User: The target is Cupin 2 conserved barrel domain protein from Gordonia: MDSTSLPALVDELLSTAHSARSGRAAHTLHGNSHNKLRQTVIALTAGSVLAEHQGPGEATLHVLRGHVTLTAGDQSAVGIDGDVLSVPLERHELSAQHDSAVLLTVVKDGW

The starting antibody Fv is: VH: EVQLVQSGAEVKKPGASVKVSCKASGYTFTDHIMHWVRQAPGQGLEWIGGINPKRGKPKYRQKFQGRVTMTADTSTSTVYMELSSLRSEDTAVYYCARRDMFLTEFAYYDAIAVWGQGTLVTVSS VL: DVQVTQSPSSLSASVGDRVTITCRSSQSIDYYDPSSSLSWYLHKPGKAPQLLIYEISYLFSGVPDRFSGSGSGTDFTLTISSLQPEDFATYYCMQEVRHRYTFGQGTKVEIK

Structure prediction before any mutation:
């Protein structure tokens, strides 16, 4: 049974993200290649944008800190501290208006 | 730092069995699926099956169902593949290979990325 | 079972050539379905296979950027933009569907 301080982890990841060329840093809290449930904290510097050419499947984003916008087509949703965003199945992107951190939760096929 | 070290070459007669070992180090053994892949001389790569070492739960390609047994020993961080009723067509180099997880921007992808050195199994009369 | 077919089976090319290898699968890969993936491997005699590209187009760490992957649905391509002497090898596409794997039959690339 493990516990992780999310505020402390977010502080650490944002520091790393500012040093990174990509403007982001991540740490996986739970799950590996055999697990269904996978959870990762992702820190984004202000102005960072994330998008994938393949969708994550069923997923949620819990905003731990900051201000993000999730955009799919002409629809968008804003998330701030404590908000949970449902990740759409459509192509989407996540942008950070401030230094932000989100908890990504994904379901994959397990073993 | 991650290493997969396989047991040495084997020579077997038709009808016998062979058991190949793959010892893992440098990572948490139960966190990753282990797969087995072979290549017969002059042939391509062929997936045999894999095992979830946390649960000891294997999956096999249908062609090998009934002839192959995969097991994992968490106390020694070792997976085993046993192939029975050997034929000359089973002559091949056998590889163990670890399935890794990659996080890109906000999606997870999995792929086989770490391989053992291979074990030659020769089946000859 | 999933079937994966590569083309060509072999080819000969000179250093500096652009090389294209194709892979066709009986199981589609769609944006919305995380249960399936496609990767590319390089295999040289006497060595273990090496991952080149995962999930269609992502370059594995340490792989030169002359390698690229593309495709969608059932049709996929590995491209080597400028063939180098060390690229002499057999190349395999591999599709995973729910933890089960199928390799293509391989494409042997010979350098002249």
């Amino acid at each position: 049974m493990d516990s992780t301080s999310l505020p402390a982890l977010v502080d650490e990841l944002l520091s790393t993200a500012h040093s990174a060329r990509s403007g982001r840093a991540a740490h996986t809290l739970h799950g590996n290649s055999h697990n269904k449930l996978r959870q990762t904290v992702i820190a984004l510097t202000a102005g960072s944008v994330l998008a994938e050419h393949q969708g994550p499947g069923e997923a949620t984003l819990h905003v731990l800190r900051g201000h993000v916008t999730l955009t799919a087509g002409d629809q968008s949703a804003v998330g701030i501290d404590g908000d949970v965003l449902s990740v759409p199945l459509e192509r989407h992107e996540l942008s950070a208006q401030h230094d932000s951190a989100v908890l990504l939760t994904v379901v994959k096929d397990g073993w | 730092e991650v290493q997969l070290v396989q047991s040495g070459a084997e020579v077997k007669k038709p009808g016998a069995s062979v058991k190949v070992s793959c010892k893992a180090s440098g990572y948490t053994f139960t966190d990753h699926i282990m797969h087995w892949v072979r290549q017969a001389p002059g042939q391509g790569l062929e997936w045999i099956g894999g095992i979830n070492p946390k649960r000891g739960k294997p999956k096999y390609r249908q062609k090998f169902q009934g002839r192959v047994t995969m097991t994992a020993d968490t106390s020694t961080s070792t997976v085993y593949m046993e192939l029975s009723s050997l034929r000359s067509e089973d002559t091949a180099v056998y590889y163990c290979a670890r399935r890794d997880m990659f996080l890109t921007e906000f999606a997870y992808y999995d792929a086989i990325a770490v391989w053992g050195q291979g074990t030659l199994v020769t089946v000859s009369s | 079972d999933v079937q994966v077919t590569q083309s060509p089976s072999s080819l000969s090319a000179s250093v500096g050539d652009r090389v294209t290898i194709t892979c066709r699968s009986s199981q589609s890969i769609d944006y919305y379905d995380p249960s399936s993936s496609l990767s590319w491997y390089l295999h040289k005699p006497g060595k273990a296979p090496q991952l080149l590209i995962y999930e269609i187009s992502y370059l594995f760490s340490g792989v030169p950027d002359r390698f690229s992957g593309s495709g969608s649905g059932t049709d996929f391509t590995l491209t080597i933009s400028s063939l180098q002497p060390e690229d002499f090898a057999t190349y395999y596409c591999m599709q995973e569907v729910r933890h089960r794997y199928t390799f293509g039959q391989g494409t042997k690339v010979e350098i002249k």

Model: All structures and binding effects here are computed, not measured.

User: Numbering each chain sequentially, with H: for heavy, L: for light and no prefix for the target, what's the predicted effect of H:G50->A/H:Y108->K on binding?

Model: Strongly negative, so the starting Fv remains the working design. There, H:Y108 in CDR-H3 lies against R38 and V106 and hydrogen-bonds to T40, while H:G50 in CDR-H2 grazes W111. The variant cannot be placed reliably. Lysine near R38 may be repelled, but either swap could be responsible.

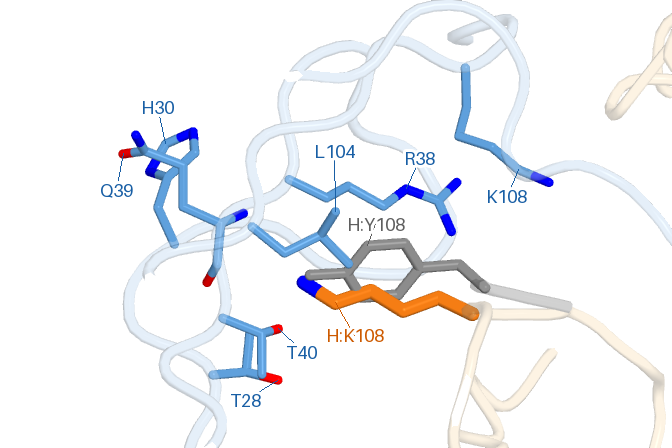
H:Y108->K is overlaid on the earlier pose near R38, T40 and L104, with the old side chain gray, the new one orange and target residues blue. In every panel, a dashed line is a polar contact in that particular model; only those that persist from model to model count as bonds in the text.

User: Predict the outcome of H:D110->L/L:D30->K on complex formation.

Model: It is predicted to be disfavoured. H:D110 in CDR-H3 touches S33 and forms a salt bridge with R38, whereas L:D30 in CDR-L1 has no stable contact. No dependable pose emerges, but losing the charge pair is a plausible cause.

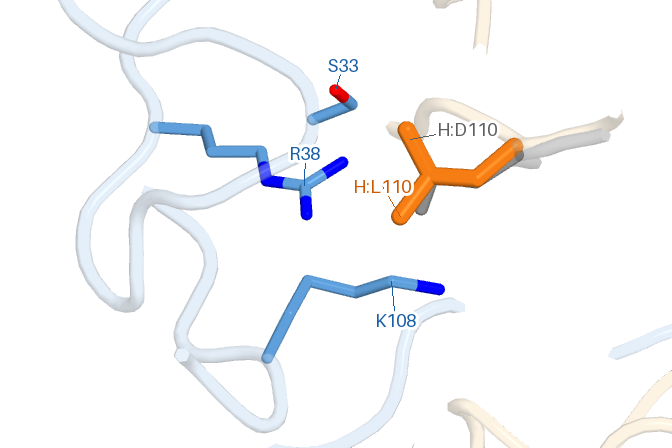
H:D110->L is overlaid on the earlier pose beside S33, R38 and K108.

User: Would H:G50->N/H:T104->R be expected to bind less well than the working design?

Model: Yes, much weaker binding is predicted. H:T104 in CDR-H3 hydrogen-bonds to E52, and H:G50 sits at the edge of W111. Both replacements are larger and might crowd the interface, though the variant's placement is too uncertain to tell.

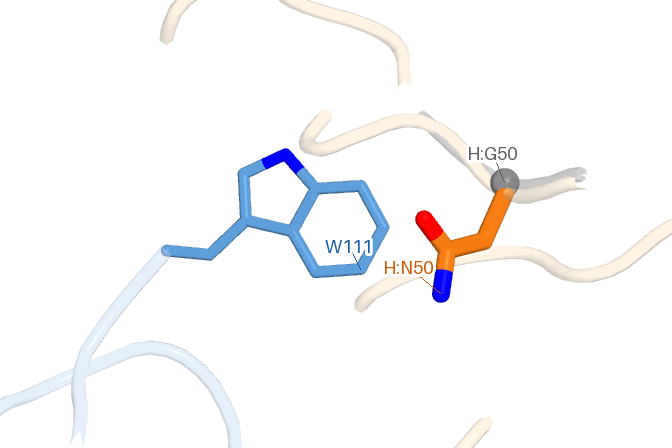
H:G50->N is overlaid on the earlier pose next to W111.

User: If L:R98->N were adopted, would it be worth keeping?

Model: No, predicted binding declines. L:R98 in CDR-L3 rests against D109, and a shorter, neutral asparagine probably suits that acidic neighbour less. The variant's own contacts are uncertain.

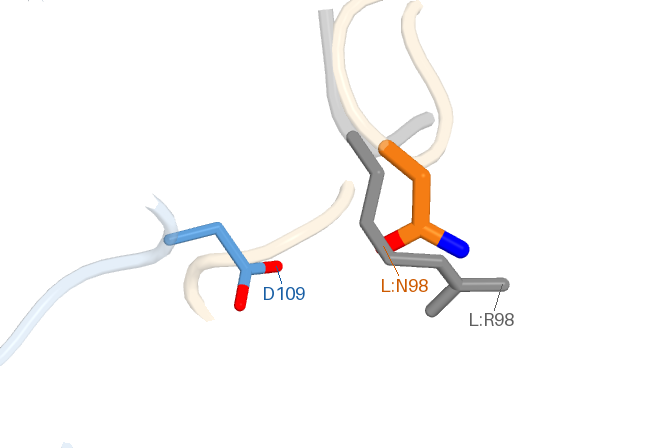
L:R98->N is overlaid on the earlier pose beside D109.

User: What's the effect of H:H35->R/H:Y109->I?

Model: Strongly negative, by prediction. H:H35 in CDR-H1 touches W111, while H:Y109 in CDR-H3 lies against Q54 and hydrogen-bonds to its backbone. Arginine may fit poorly beside the tryptophan, and an isoleucine side chain cannot hydrogen-bond. Without a trustworthy pose, both explanations are tentative.

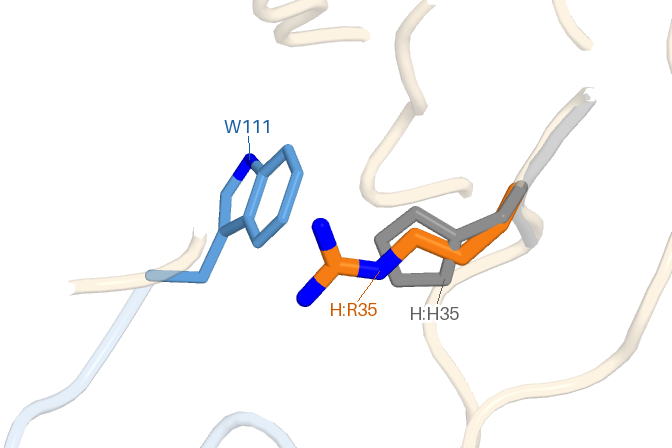
H:H35->R is overlaid on the earlier pose near W111.

User: Predict the outcome of H:T104->E on complex formation.

Model: It is predicted to be favoured, and this becomes the working design. The threonine's hydrogen bond to E52 disappears, and the glutamate finds no lasting partner. Elsewhere, L:R98 gains a salt bridge with D109, while H:E105 stops resting on R24. The new bridge may help, but the contacts at H:104 itself don't explain the gain.

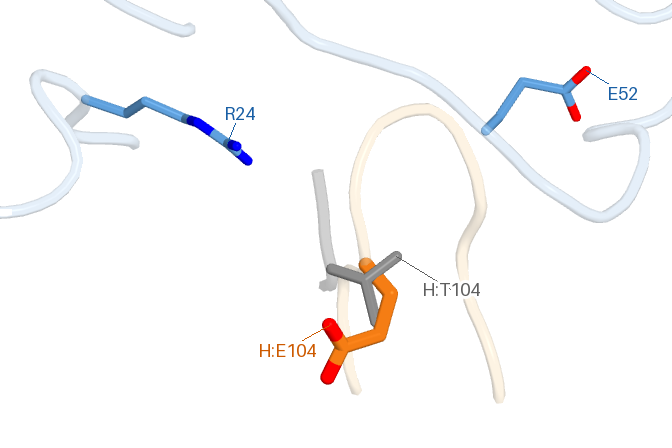
H:T104->E is shown with R24 and E52.

User: Would H:K54->E/H:F106->L be expected to bind less well than the working design?

Model: No, better binding is predicted, and both swaps carry forward. In CDR-H3, H:F106 contacts L50, E52, L61, H92, E93 and L94. Leucine keeps the three target leucines and touches H53 in place of the others, suggesting that a smaller hydrophobic side chain suffices. H:54 in CDR-H2 only brushes H34 before and after. A few other contacts lapse, including H:A107 with P56, and neither swap can be credited alone.

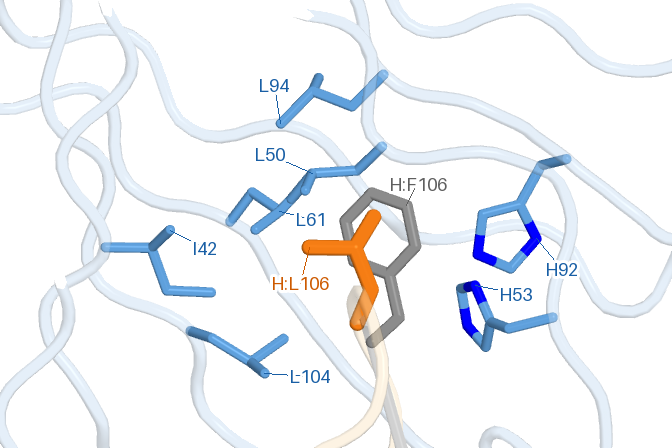
H:F106->L is shown among L50, H53, L61, H92 and L94.

User: Would H:Y108->I/H:D110->N be worth keeping?

Model: No, predicted binding falls sharply. H:Y108 fits against R38, L104 and V106 and hydrogen-bonds to both the side chain and backbone of T40, while H:D110 pairs with R38. The variant has no reliable pose, but it lacks the ring, hydroxyl and charge that probably anchor this part of the loop.

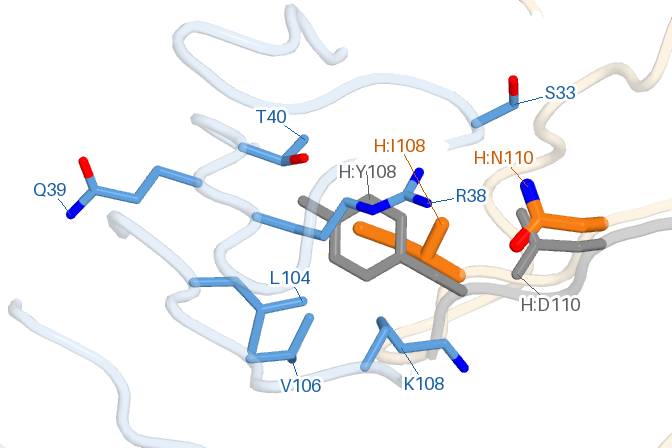
H:Y108->I/H:D110->N is shown with S33, R38, T40, L104 and V106.

User: What's the effect of L:Y32->V?

Model: Neutral, as modelled, so the working design stands. The CDR-L1 tyrosine touches L89, whereas valine makes no consistent contact. H:A107 picks up P56 and L:S35 picks up D109, while packing on S33 and R91 is reduced. The L89 contact seems dispensable, or else these shifts offset its loss.

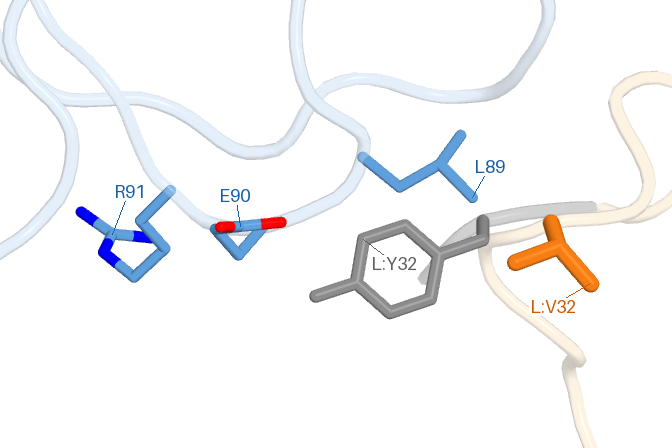
L:Y32->V is shown near L89, E90 and R91.

User: Predict the outcome of H:I33->Q/H:L106->N on complex formation.

Model: It is predicted to be strongly disfavoured. Asparagine at H:106 keeps only H53, losing L50, L61 and L94. In CDR-H1, glutamine at H:33 retains W111 but trades H34 for S33. The antibody also shifts, separating H:R99 from S33 and H:L103 from T40. A polar amide probably suits the leucine patch poorly, although H:Q33 may share the blame.

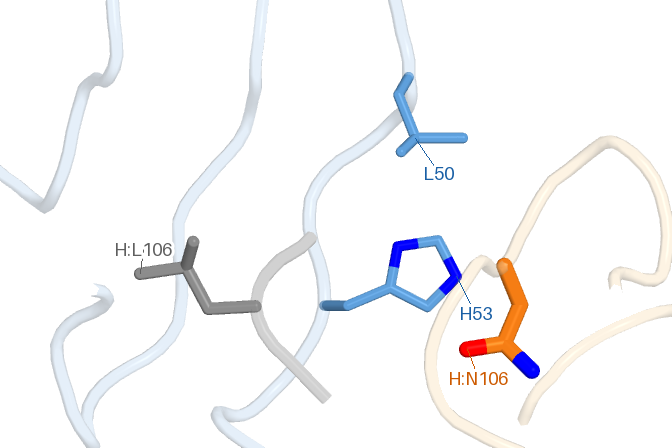
H:L106->N is shown near L50 and H53, with the earlier binder overlaid on the new pose.

User: Would H:Y108->F/H:D110->T be expected to bind less well than the working design?

Model: Yes, far weaker binding is predicted. Phenylalanine still lies against R38 and V106, but it loses L104 and has no hydroxyl to offer T40. Threonine at H:110 gives up both S33 and the salt bridge with R38. New contacts elsewhere with S33, H34 and P56 apparently cannot compensate.

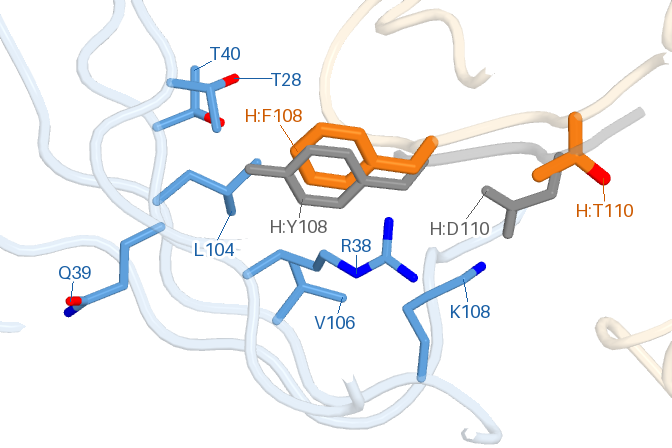
H:Y108->F/H:D110->T is shown with R38, T40, L104 and V106.

User: If H:K59->N/L:P34->G were adopted, would it be worth keeping?

Model: No, computed binding declines. H:59 in CDR-H2 touches W111 with either side chain. L:P34 in CDR-L1 skims G57 and K108, which glycine no longer does, and L:Y31 loses R91. Glycine may loosen the loop, but these small contact changes don't settle the cause.

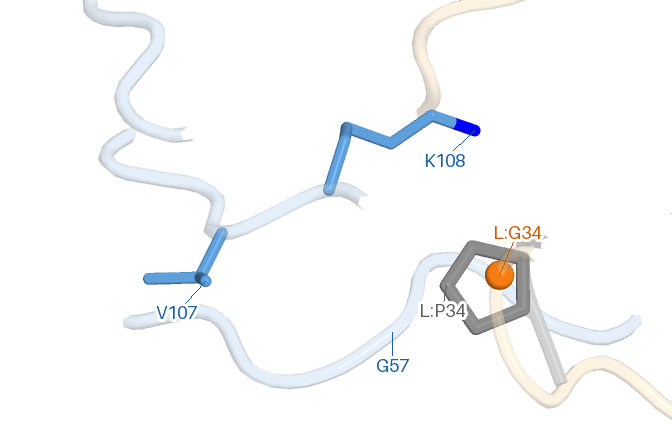
L:P34->G is shown near G57, V107 and K108.

User: What's the effect of H:N52->D/H:R99->T?

Model: Positive, by prediction, and both swaps join the working design. In CDR-H2, aspartate keeps the asparagine's packing against H34 and W111 and adds a hydrogen bond to H34. In CDR-H3, threonine still touches S33 but loses the arginine's hydrogen bonds to it. Meanwhile, the H:I33 backbone bonds to S33, H:E54 settles against H34, and L:Y101 reaches W111. Removing a positive charge near R38 may also help, though the two swaps' contributions can't be separated.

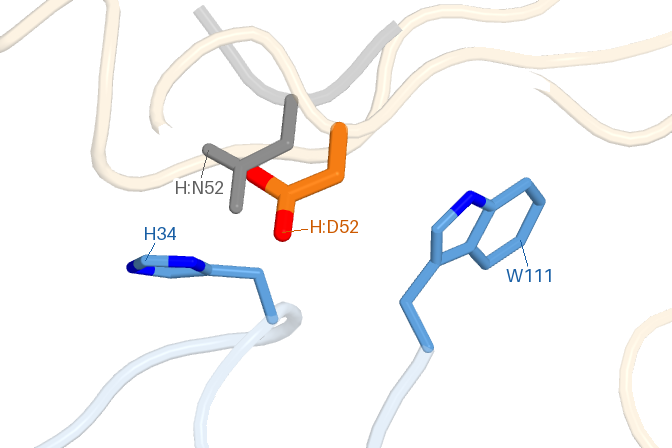
H:N52->D is shown with H34 and W111.

User: Predict the outcome of H:M101->N/H:Y108->D on complex formation.

Model: It is predicted to be heavily disfavoured. H:M101 in CDR-H3 covers G31, N32 and R38, while asparagine merely grazes T28 and R38. Aspartate at H:108 gains a salt bridge with R38 but loses L104, V106 and the bonds to T40. One new charge pair appears a poor exchange for so much close fit.

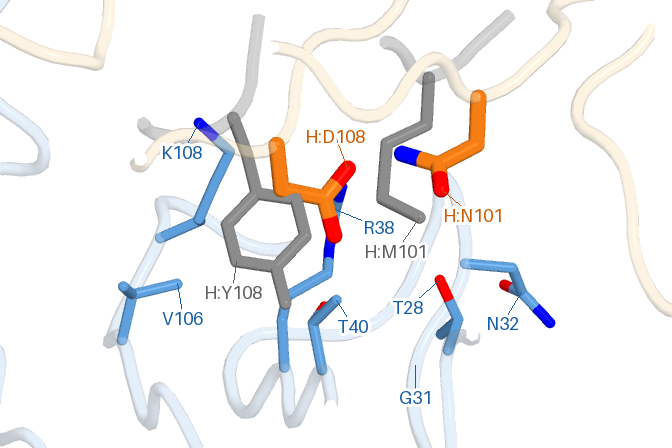
H:M101->N/H:Y108->D is shown with G31, N32, R38, T40 and V106.

User: Would H:R55->H/H:Y108->F be expected to bind less well than the working design?

Model: Yes, weaker binding is predicted. Phenylalanine touches R38, T40 and V106 but cannot hydrogen-bond to T40 as tyrosine does. In CDR-H2, histidine loses the hydrogen bond from H:R55 to H34, and those from H:T30 and H:D52 go too. Either group of losses could account for the decline.

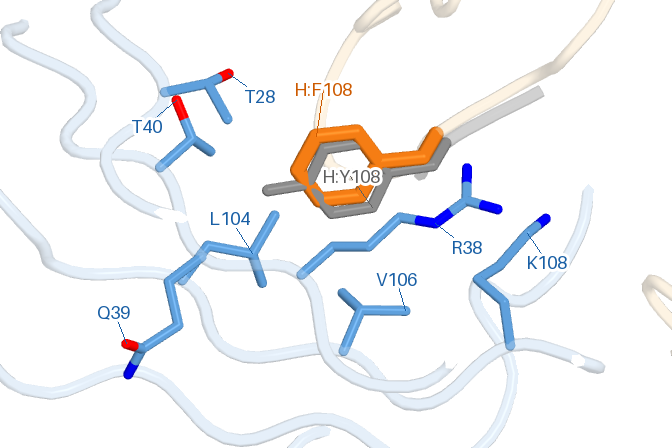
H:Y108->F is shown near R38, T40, L104 and V106.

User: Would H:Y108->A be worth keeping?

Model: No, predicted binding drops steeply. Of the tyrosine's contacts, alanine retains only the backbone hydrogen bond to K108. Nearby, H:M101 loses G31 and H:L103 loses I42. As a lone swap, this ties a large effect directly to the tyrosine side chain, probably through both its packing and its bonds to T40.

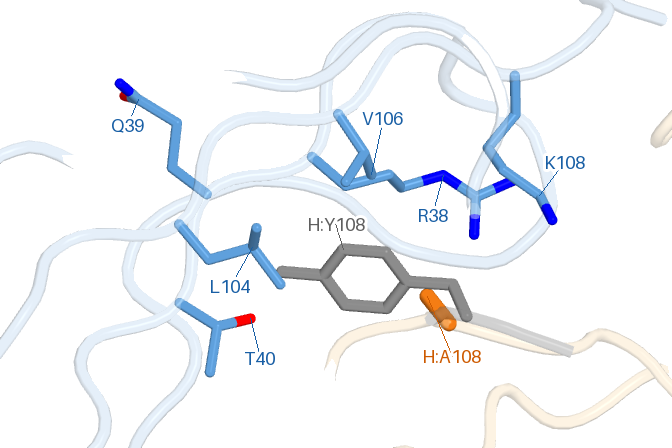
H:Y108->A is shown with R38, T40, L104, V106 and K108.

User: What's the effect of H:K57->N/L:Y31->P?

Model: About neutral, as computed, so neither swap is kept. Asparagine at H:57 in CDR-H2 preserves the backbone hydrogen bond to W111 but loses the lysine's other contacts there. L:Y31 in CDR-L1 touches H53, Q54, E90 and R91 and bonds to the G55 backbone, whereas proline keeps only Q54. The contacts don't explain why this costs so little.

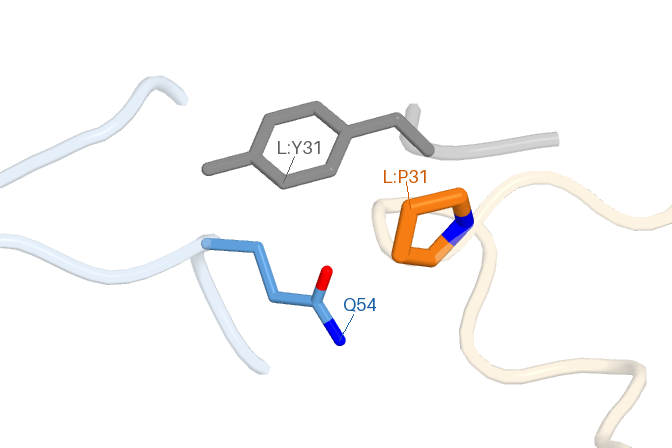
L:Y31->P is shown beside Q54, with the earlier binder overlaid on the new pose.

User: Which design comes out best overall?

Model: The one carrying H:N52->D/H:K54->E/H:R99->T/H:T104->E/H:F106->L. It is predicted to bind far better than the start, with a confidently modelled interface.

Its sequence is: VH: EVQLVQSGAEVKKPGASVKVSCKASGYTFTDHIMHWVRQAPGQGLEWIGGIDPERGKPKYRQKFQGRVTMTADTSTSTVYMELSSLRSEDTAVYYCARTDMFLEELAYYDAIAVWGQGTLVTVSS VL: DVQVTQSPSSLSASVGDRVTITCRSSQSIDYYDPSSSLSWYLHKPGKAPQLLIYEISYLFSGVPDRFSGSGSGTDFTLTISSLQPEDFATYYCMQEVRHRYTFGQGTKVEIK

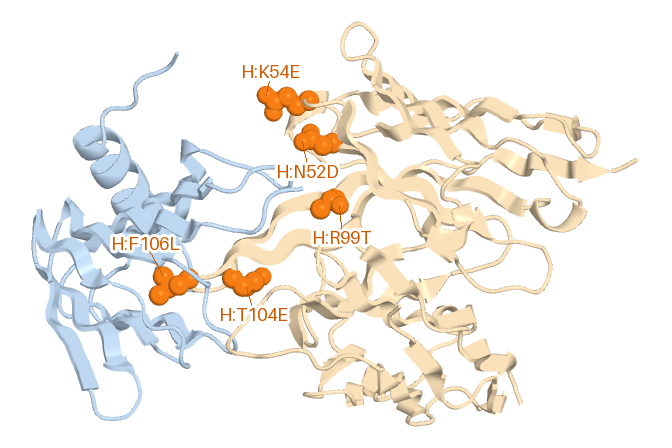
The final complex is shown with the target pale blue, the binder pale orange and side chains that differ from the start as orange spheres.

User: What does this target want from a binder?

Model: The predictions favour a CDR-H3 fitted against the target's strands. The clearest requirement is tyrosine at H:108, with its ring against R38, L104 and V106 and its hydroxyl bonded to T40. Paired swaps also point to aspartate at H:110 for R38, a hydrophobic residue such as leucine at H:106 for L50, L61 and L94, and, less certainly, methionine at H:101.

At the target's loops, they favour hydrogen-bonding partners for H34, supplied by H:D52, H:E54 and H:R55, and packing around W111 from H:I33, H:H35, L:H99 and L:Y101. Glutamate is preferred to threonine at H:104, and arginine to asparagine at L:98, while the tyrosines at L:31 and L:32 appear more tolerant of change.

Above all, the predictions argue against replacing H:Y108. More tentatively, they warn against removing the charge at H:110, putting a polar side chain on the leucine patch, or enlarging H:G50 or H:H35 beside W111.